# Reading a nanobody interface on GvpR

A phenylalanine projects from a helix of GvpR, a gas vesicle protein from Desulfosporosinus, into a patch of mostly nonpolar side chains beside a β-strand. This is the site that the nanobody below is modelled to cover.

Target sequence: MDIQQLVNDVKTFFQSVLEKEANVIGVRRRENGWTVHVETIEDSDYQRRRALDDVVGIYEVEVSGTREILGYKRISLRERDEIGQIDGEDF

Starting nanobody: EVQLVESGGGLVQPGRSLTLSCAASGFPISGSVMGWYRQAPGKQRELVAAIFGGFTFRIDSVRGRFTISRDNAKNSIYLQMNSLRPEDTALYYCARRTRKSSGKYKTDYWGQGTQVTVSS

Predicted structure:
């Protein structure tokens, strides 16, 4: 499976099923598939109401070797302000 | 004109299988984001499975029992439903999801639905 195709299809999953804009930020091959890390922009109404730049979610997604999204979970949620950037402790 | 026509529902006993079909017309399903949804009496419509690009997704309650597939030559998607349970009883809908100019997806076409009833 082409890594670019994997990245594109995981992005489409987030956009179409979870209704979130998403960027793939990491891919790791596993014995029987892939682990994909995805950065999302969360809760845009919340962000506008608080005058913050972004609330960023980081997801871990399991993908099978047979092209199925097996599951996903949010592993981090952060406000991206002047001091709240995703830093080395998360990446 | 876009149409989605579901078929294959019926009354079956628990543990049996059904295959639902959704024939699409008015657009090619290759390259489309398609899904199966179901609505039980008194419940909201819920996603069951989706197919997008070369990939699929299924909700946890049907994993290992249901399989979504696509046949581009027949312009159709299918839902193979094995080991059926009473809680699978619902009206099953085929849907097309389209990316709007905002970048978000929305279901822009629904089929009429096909009833699946699982009872002893």

Every structure and binding outcome here comes from prediction, and nothing has been measured. Residues are numbered sequentially along each chain, without an antibody numbering scheme.

The phenylalanine is target F13, and the binder meets it with F52 and F57 of CDR2. Nearby, binder T56 pairs its backbone with target R67 and I69, while binder R58 and R63 form salt bridges to target E68. CDR3 covers the end of the helix, around target Q15 and S16, and reaches the acidic E19 and E21 beyond it.

Each mutant is made from the best design so far, the incumbent, and compared with it.

## CDR2 between the helix and the strand

Binder substitution F57M is computed to be strongly unfavorable. The original ring lies against target F13, V17, I69 and Y72, bridging helix and strand. With methionine there is no reliable model of the complex, so new contacts cannot be read. Methionine is also nonpolar, which suggests that hydrophobicity alone is not enough here.

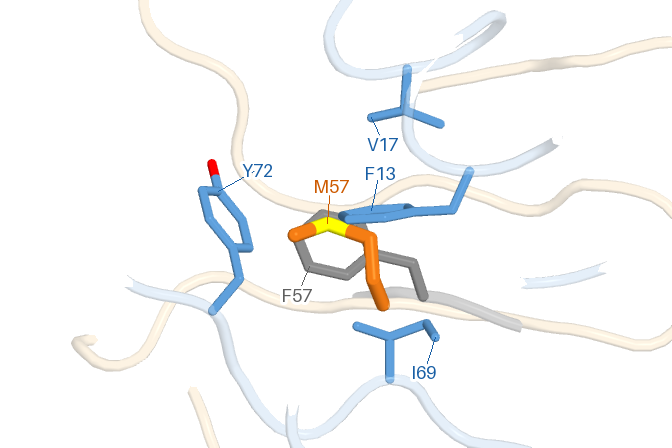
Binder F57M, with the old side chain in gray, the new one in orange, and target F13, V17, I69 and Y72 in blue. Throughout, dashed lines are the polar contacts of just the one model drawn; the discussion ignores those that don't recur across predictions.

Combining F55W with F57R is computed to be highly unfavorable. Binder F55 normally rests among target M1, L6, D9, V63 and R67. The mutant enlarges that ring while putting a charge at position 57, and its placement on the target becomes uncertain. Either substitution could be responsible.

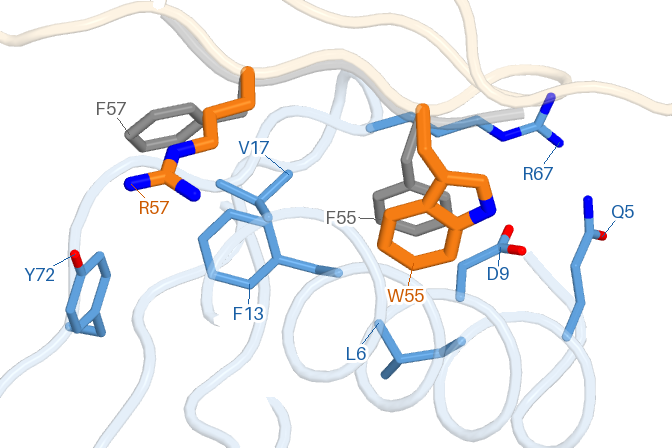
F55W and F57R laid onto the earlier design's pose, near target L6, D9, F13, V17, R67 and Y72.

F55R alone is computed to be unfavorable. Arginine could in principle pair with target D9, but no dependable arrangement emerges to support that. The likely cost is burying a charged group where the ring touches nonpolar M1, L6 and V63 of the target.

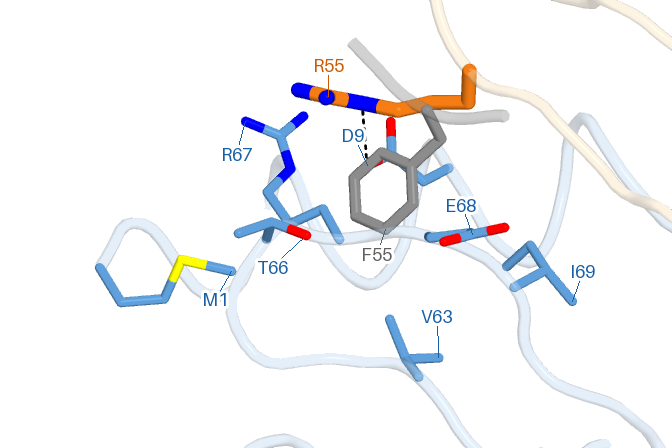
F55R among target M1, D9, V63, R67 and I69.

Valine at binder position 57, F57V, is computed to be unfavorable by a wide margin. The complex is too uncertain to inspect, but a short, branched side chain probably cannot span the space from target F13 to Y72 as the ring does.

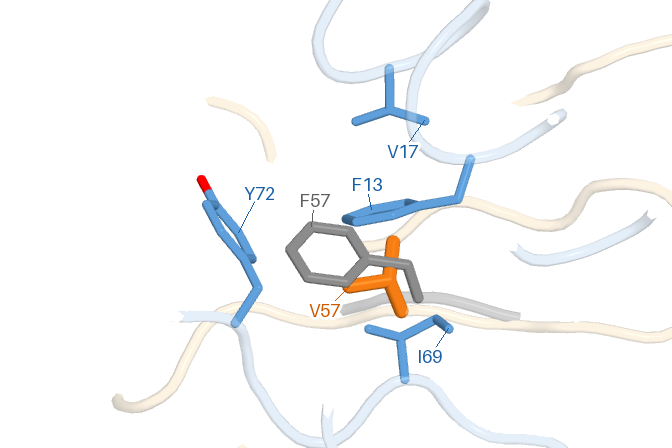
F57V beside target F13, V17, I69 and Y72.

The G53H mutant is computed to be unfavorable. Binder G53 only grazes target D9, so there is little direct contact to lose, and the histidine version has no trustworthy placement. The loop may lack room for a ring or may need glycine's backbone freedom, though the contacts do not settle this.

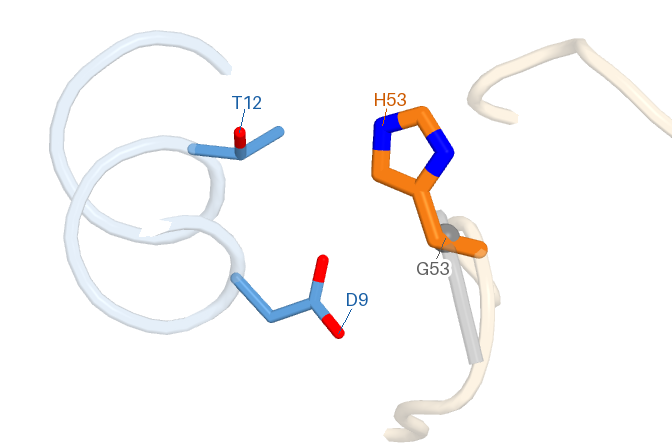
G53H near target D9 and T12.

Tested by itself, F57R is computed to be strongly unfavorable. No convincing complex is predicted, plausibly because arginine's charge is poorly accommodated among target F13, V17 and I69. This substitution is enough to cause a loss like that of the earlier double mutant, which leaves the effect of F55W unknown.

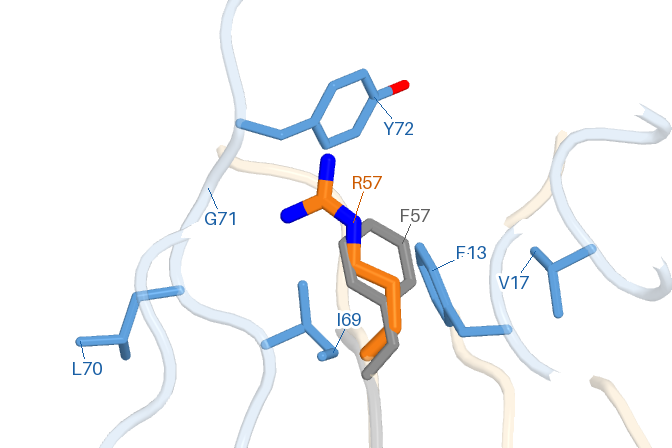
F57R with target F13, V17 and the stretch from I69 to Y72.

Together, G54A and F57N are computed to be very unfavorable. Binder G54 brushes target D9 and R67, and alanine adds a methyl group there, while asparagine replaces the ring at 57 with a small polar amide. The mutant's contacts cannot be assigned. Earlier results make the missing ring the natural suspect, but the effects are not separated.

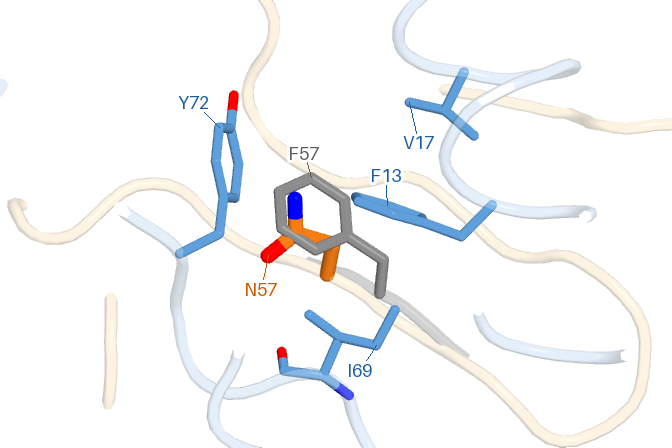
F57N facing target F13, V17, I69 and Y72.

With F55E, the change is again computed to be strongly unfavorable. The binding geometry is unresolved, but in the old arrangement glutamate would sit among nonpolar groups and close to target D9. Repulsion between the acids could explain why it fares worse than arginine. The starting design remains the incumbent.

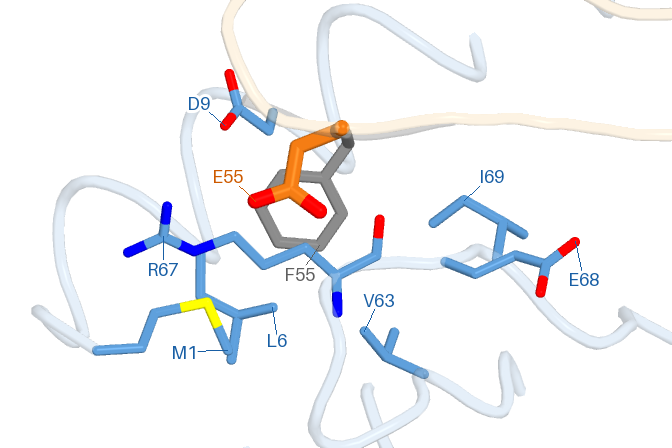
F55E laid onto the earlier design's pose, among target M1, L6, D9, V63 and R67.

## CDR3 at the end of the helix

The pair T98P and Y105L is computed to be strongly favorable. Binder T98 has no consistent target contact, whereas P98 makes a backbone hydrogen bond to target S16. Binder Y105 lies against target Q15 and S16, contacts that L105 gives up.

The surroundings adjust as well. Binder R97 trades its hydrogen bond to the target S16 backbone for packing against that residue, and binder L47 and A50 come to rest on target V17. Proline may hold the loop in a suitable shape, or removing tyrosine may let it settle differently, and neither can be credited alone. Both substitutions are carried forward in the new incumbent.

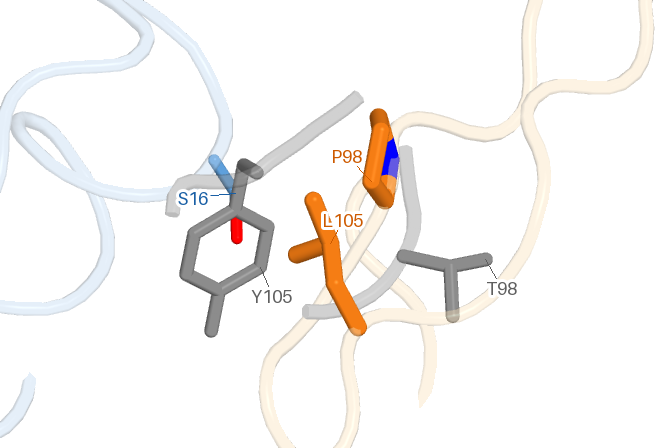
T98P and Y105L near target S16, with the old binder laid onto the new pose.

## The strand edge and its neighbors

F55K with T56R is computed to be highly unfavorable. In the incumbent, binder F55 covers the patch around target L6, and T56 pairs its backbone with target R67 and I69. The mutant cannot be placed with confidence. A penalty for charge at 55 would fit the earlier results, although T56R may contribute.

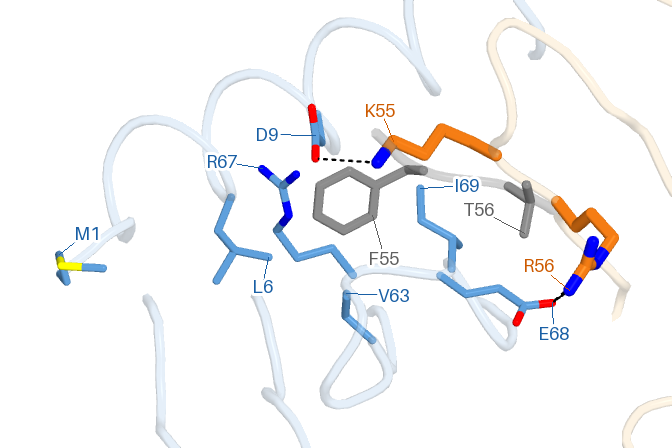
F55K and T56R beside target M1, L6, D9, R67, E68 and I69.

The mutant carrying R58Y and R99H is computed to be unfavorable. Binder Y58 leans on target E68 but cannot reproduce arginine's salt bridge, and a new hydrogen bond from binder R63 to the target I69 backbone does not compensate. Binder position 99, which by now only skims the helix, makes little contact as either residue. The lost charge pair is therefore the likelier cause, though it is not isolated.

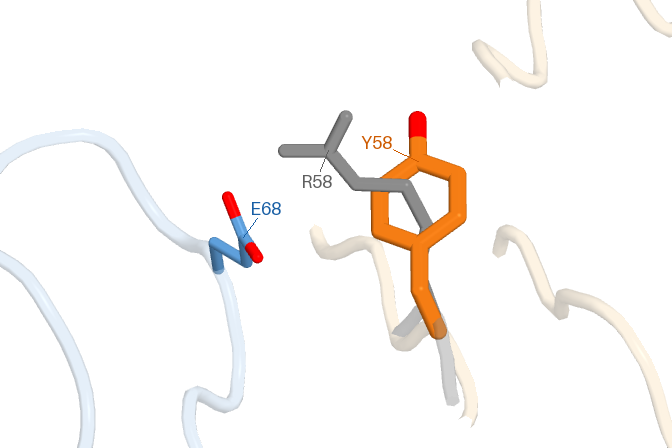
R58Y next to target E68.

On this incumbent, F57M is once more computed to be strongly unfavorable. This time the contacts can be read: phenylalanine touches target F13, I69 and Y72, while methionine keeps F13 and I69 but loses Y72. That points to the value of a broad, rigid ring reaching the target tyrosine.

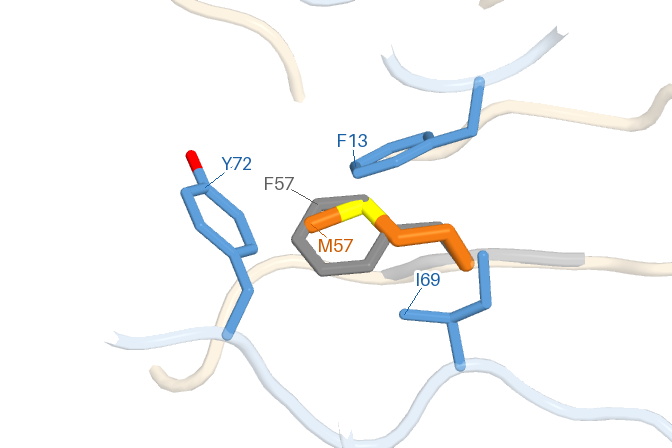
F57M against target F13, I69 and Y72.

T56K plus R99F is computed to be about neutral, and the incumbent stays. Binder K56 retains the backbone hydrogen bonds to target R67 and I69, which do not require a threonine side chain. Binder F99, like the arginine before it, scarcely meets target S16. Both positions appear to have some latitude, unless opposing effects cancel.

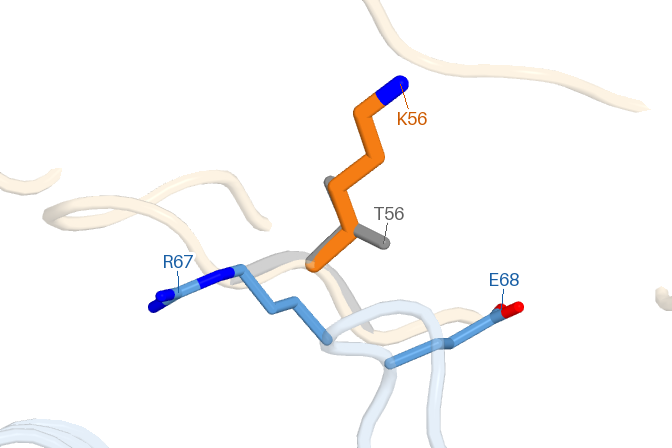
T56K alongside target R67 and E68.

Leucine at binder position 55, F55L, is computed to be favorable. It keeps the ring's contacts with target M1, L6, D9 and R67, and exchanges V63 for I69. Binder G54 gains a backbone hydrogen bond to target D9, while binder A50 loses contact with target V17. Unlike the charged replacements, leucine preserves the nonpolar surface, and its smaller size may let the loop sit closer to the helix. This mutant becomes the incumbent.

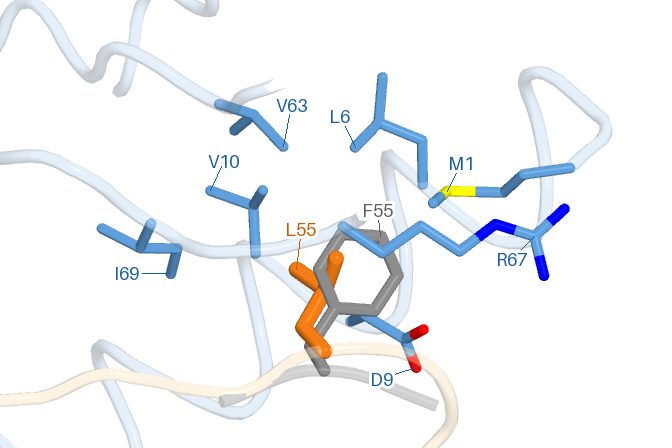
F55L among target M1, L6, D9, V63, R67 and I69.

F57I is computed to be unfavorable. Like methionine, isoleucine holds on to target F13 and I69 but misses Y72. Binder K100 picks up backbone hydrogen bonding with target Q15 and packing against E19, without making up the difference. Again, an aliphatic side chain seems unable to stand in for this ring.

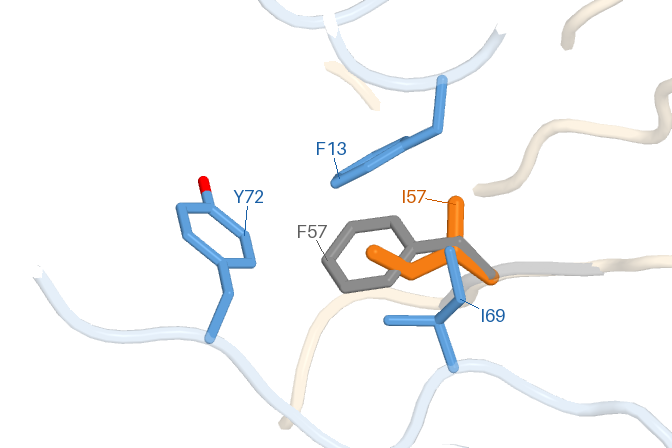
F57I beside target F13, I69 and Y72.

The single substitution R58N is computed to be unfavorable too. The salt bridge to target E68 becomes a hydrogen bond, and binder R63 again adds a bond to the target I69 backbone. Tyrosine and asparagine both stay in touch with E68, so the positive charge is probably what they lack.

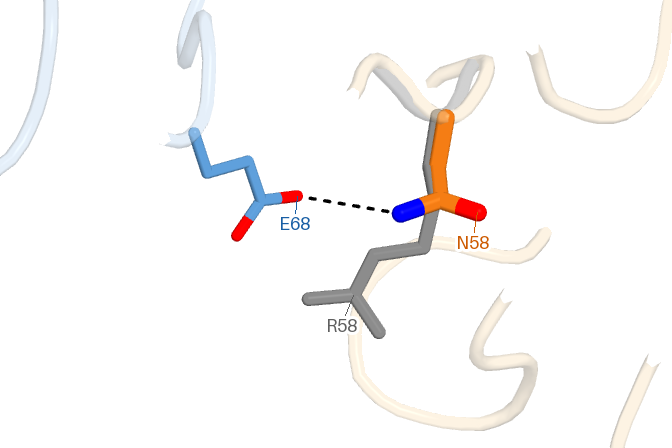
R58N next to target E68.

## The helix face and the adjoining loop

V33N together with P98S is computed to be very unfavorable. Binder V33 rests on target S16, and N33 touches T12 as well. Binder S98 only brushes target Q15 and S16, without the backbone hydrogen bond that P98 makes. New packing appears from binder L55 to target V10 and from binder R99 to target T12 and Q15, so added contacts need not mean a better design. A looser CDR3 or a partly buried amide could each explain the loss.

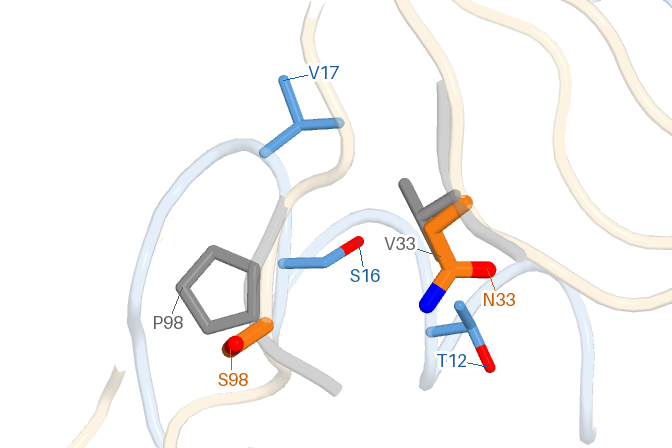
V33N and P98S near target T12, S16 and V17.

For K100Y, the effect is computed to be essentially neutral, so it is not adopted. Binder K100 forms a salt bridge with target E21, whereas tyrosine finds no lasting partner. That bridge may be worth little because it lies at the rim, where water competes for both charges.

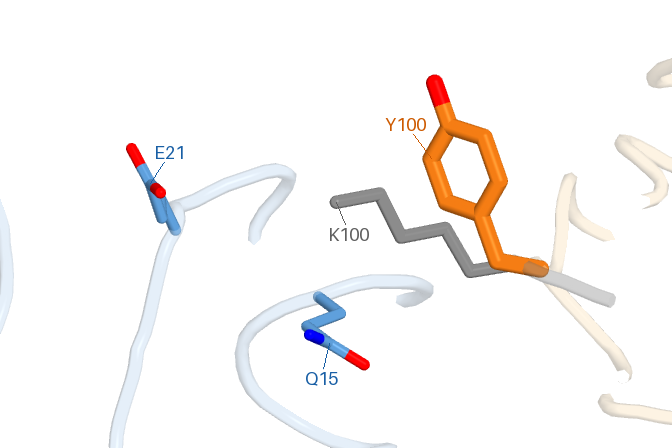
K100Y near target Q15 and E21.

Removing a side chain with F52G is computed to be unfavorable. In the incumbent, binder F52 lies against target D9, F13 and I69, and glycine keeps none of these contacts. Binder P98 also loses its hydrogen bond to target S16, while binder L55 gains target V10 and binder R99 gains T12 and Q15. The nanobody seems to shift without replacing the lost cover over F13.

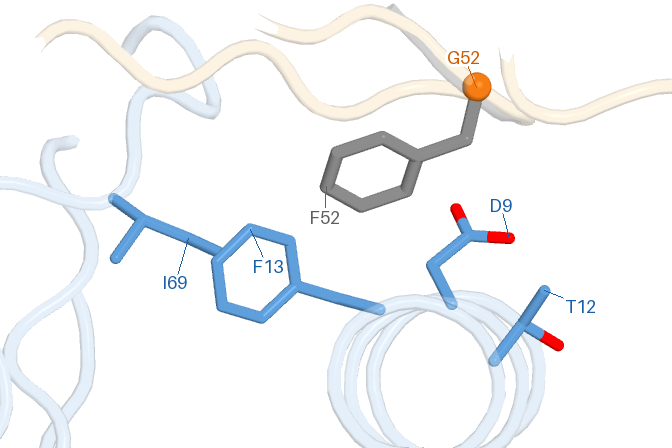
F52G with target D9, T12, F13 and I69.

## The interface as a whole

The best design carries F55L, T98P and Y105L. Relative to the start it is computed to be strongly favorable, with moderate confidence in the predicted interface.

Final nanobody: EVQLVESGGGLVQPGRSLTLSCAASGFPISGSVMGWYRQAPGKQRELVAAIFGGLTFRIDSVRGRFTISRDNAKNSIYLQMNSLRPEDTALYYCARRPRKSSGKLKTDYWGQGTQVTVSS

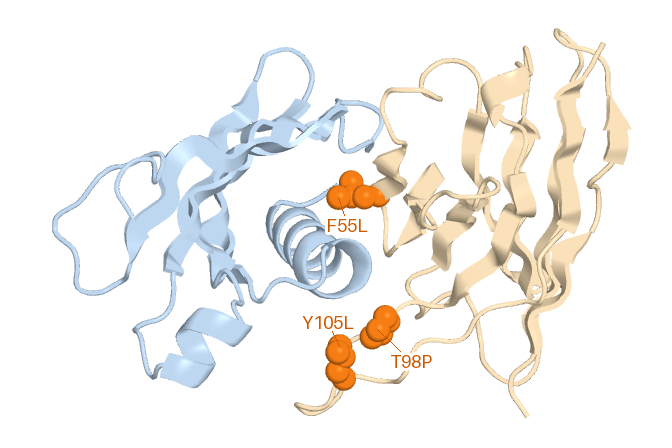
The final complex, with the target in pale blue, the binder in pale orange, and the side chains of F55L, T98P and Y105L as orange spheres.

The predictions favor a nonpolar center built on CDR2. Binder F57 should stay, as the only residue tried there that is seen to reach target Y72 along with F13 and I69, and F52 adds further cover over F13. Position 55 suits an uncharged, hydrophobic side chain, with leucine preferred to phenylalanine.

Around that center, the models keep the backbone pairing at binder position 56 and favor a positive charge at 58, which joins R63 in facing target E68. At the end of the helix they favor P98 and L105 as a pair, with V33 retained against target S16. Binder positions 99 and 100 look more tolerant.

The changes to avoid, on these predictions, are a charge at 55 or 57, an aliphatic replacement at 57, loss of the side chain at 52, a bulky residue such as histidine at 53, and a neutral residue at 58.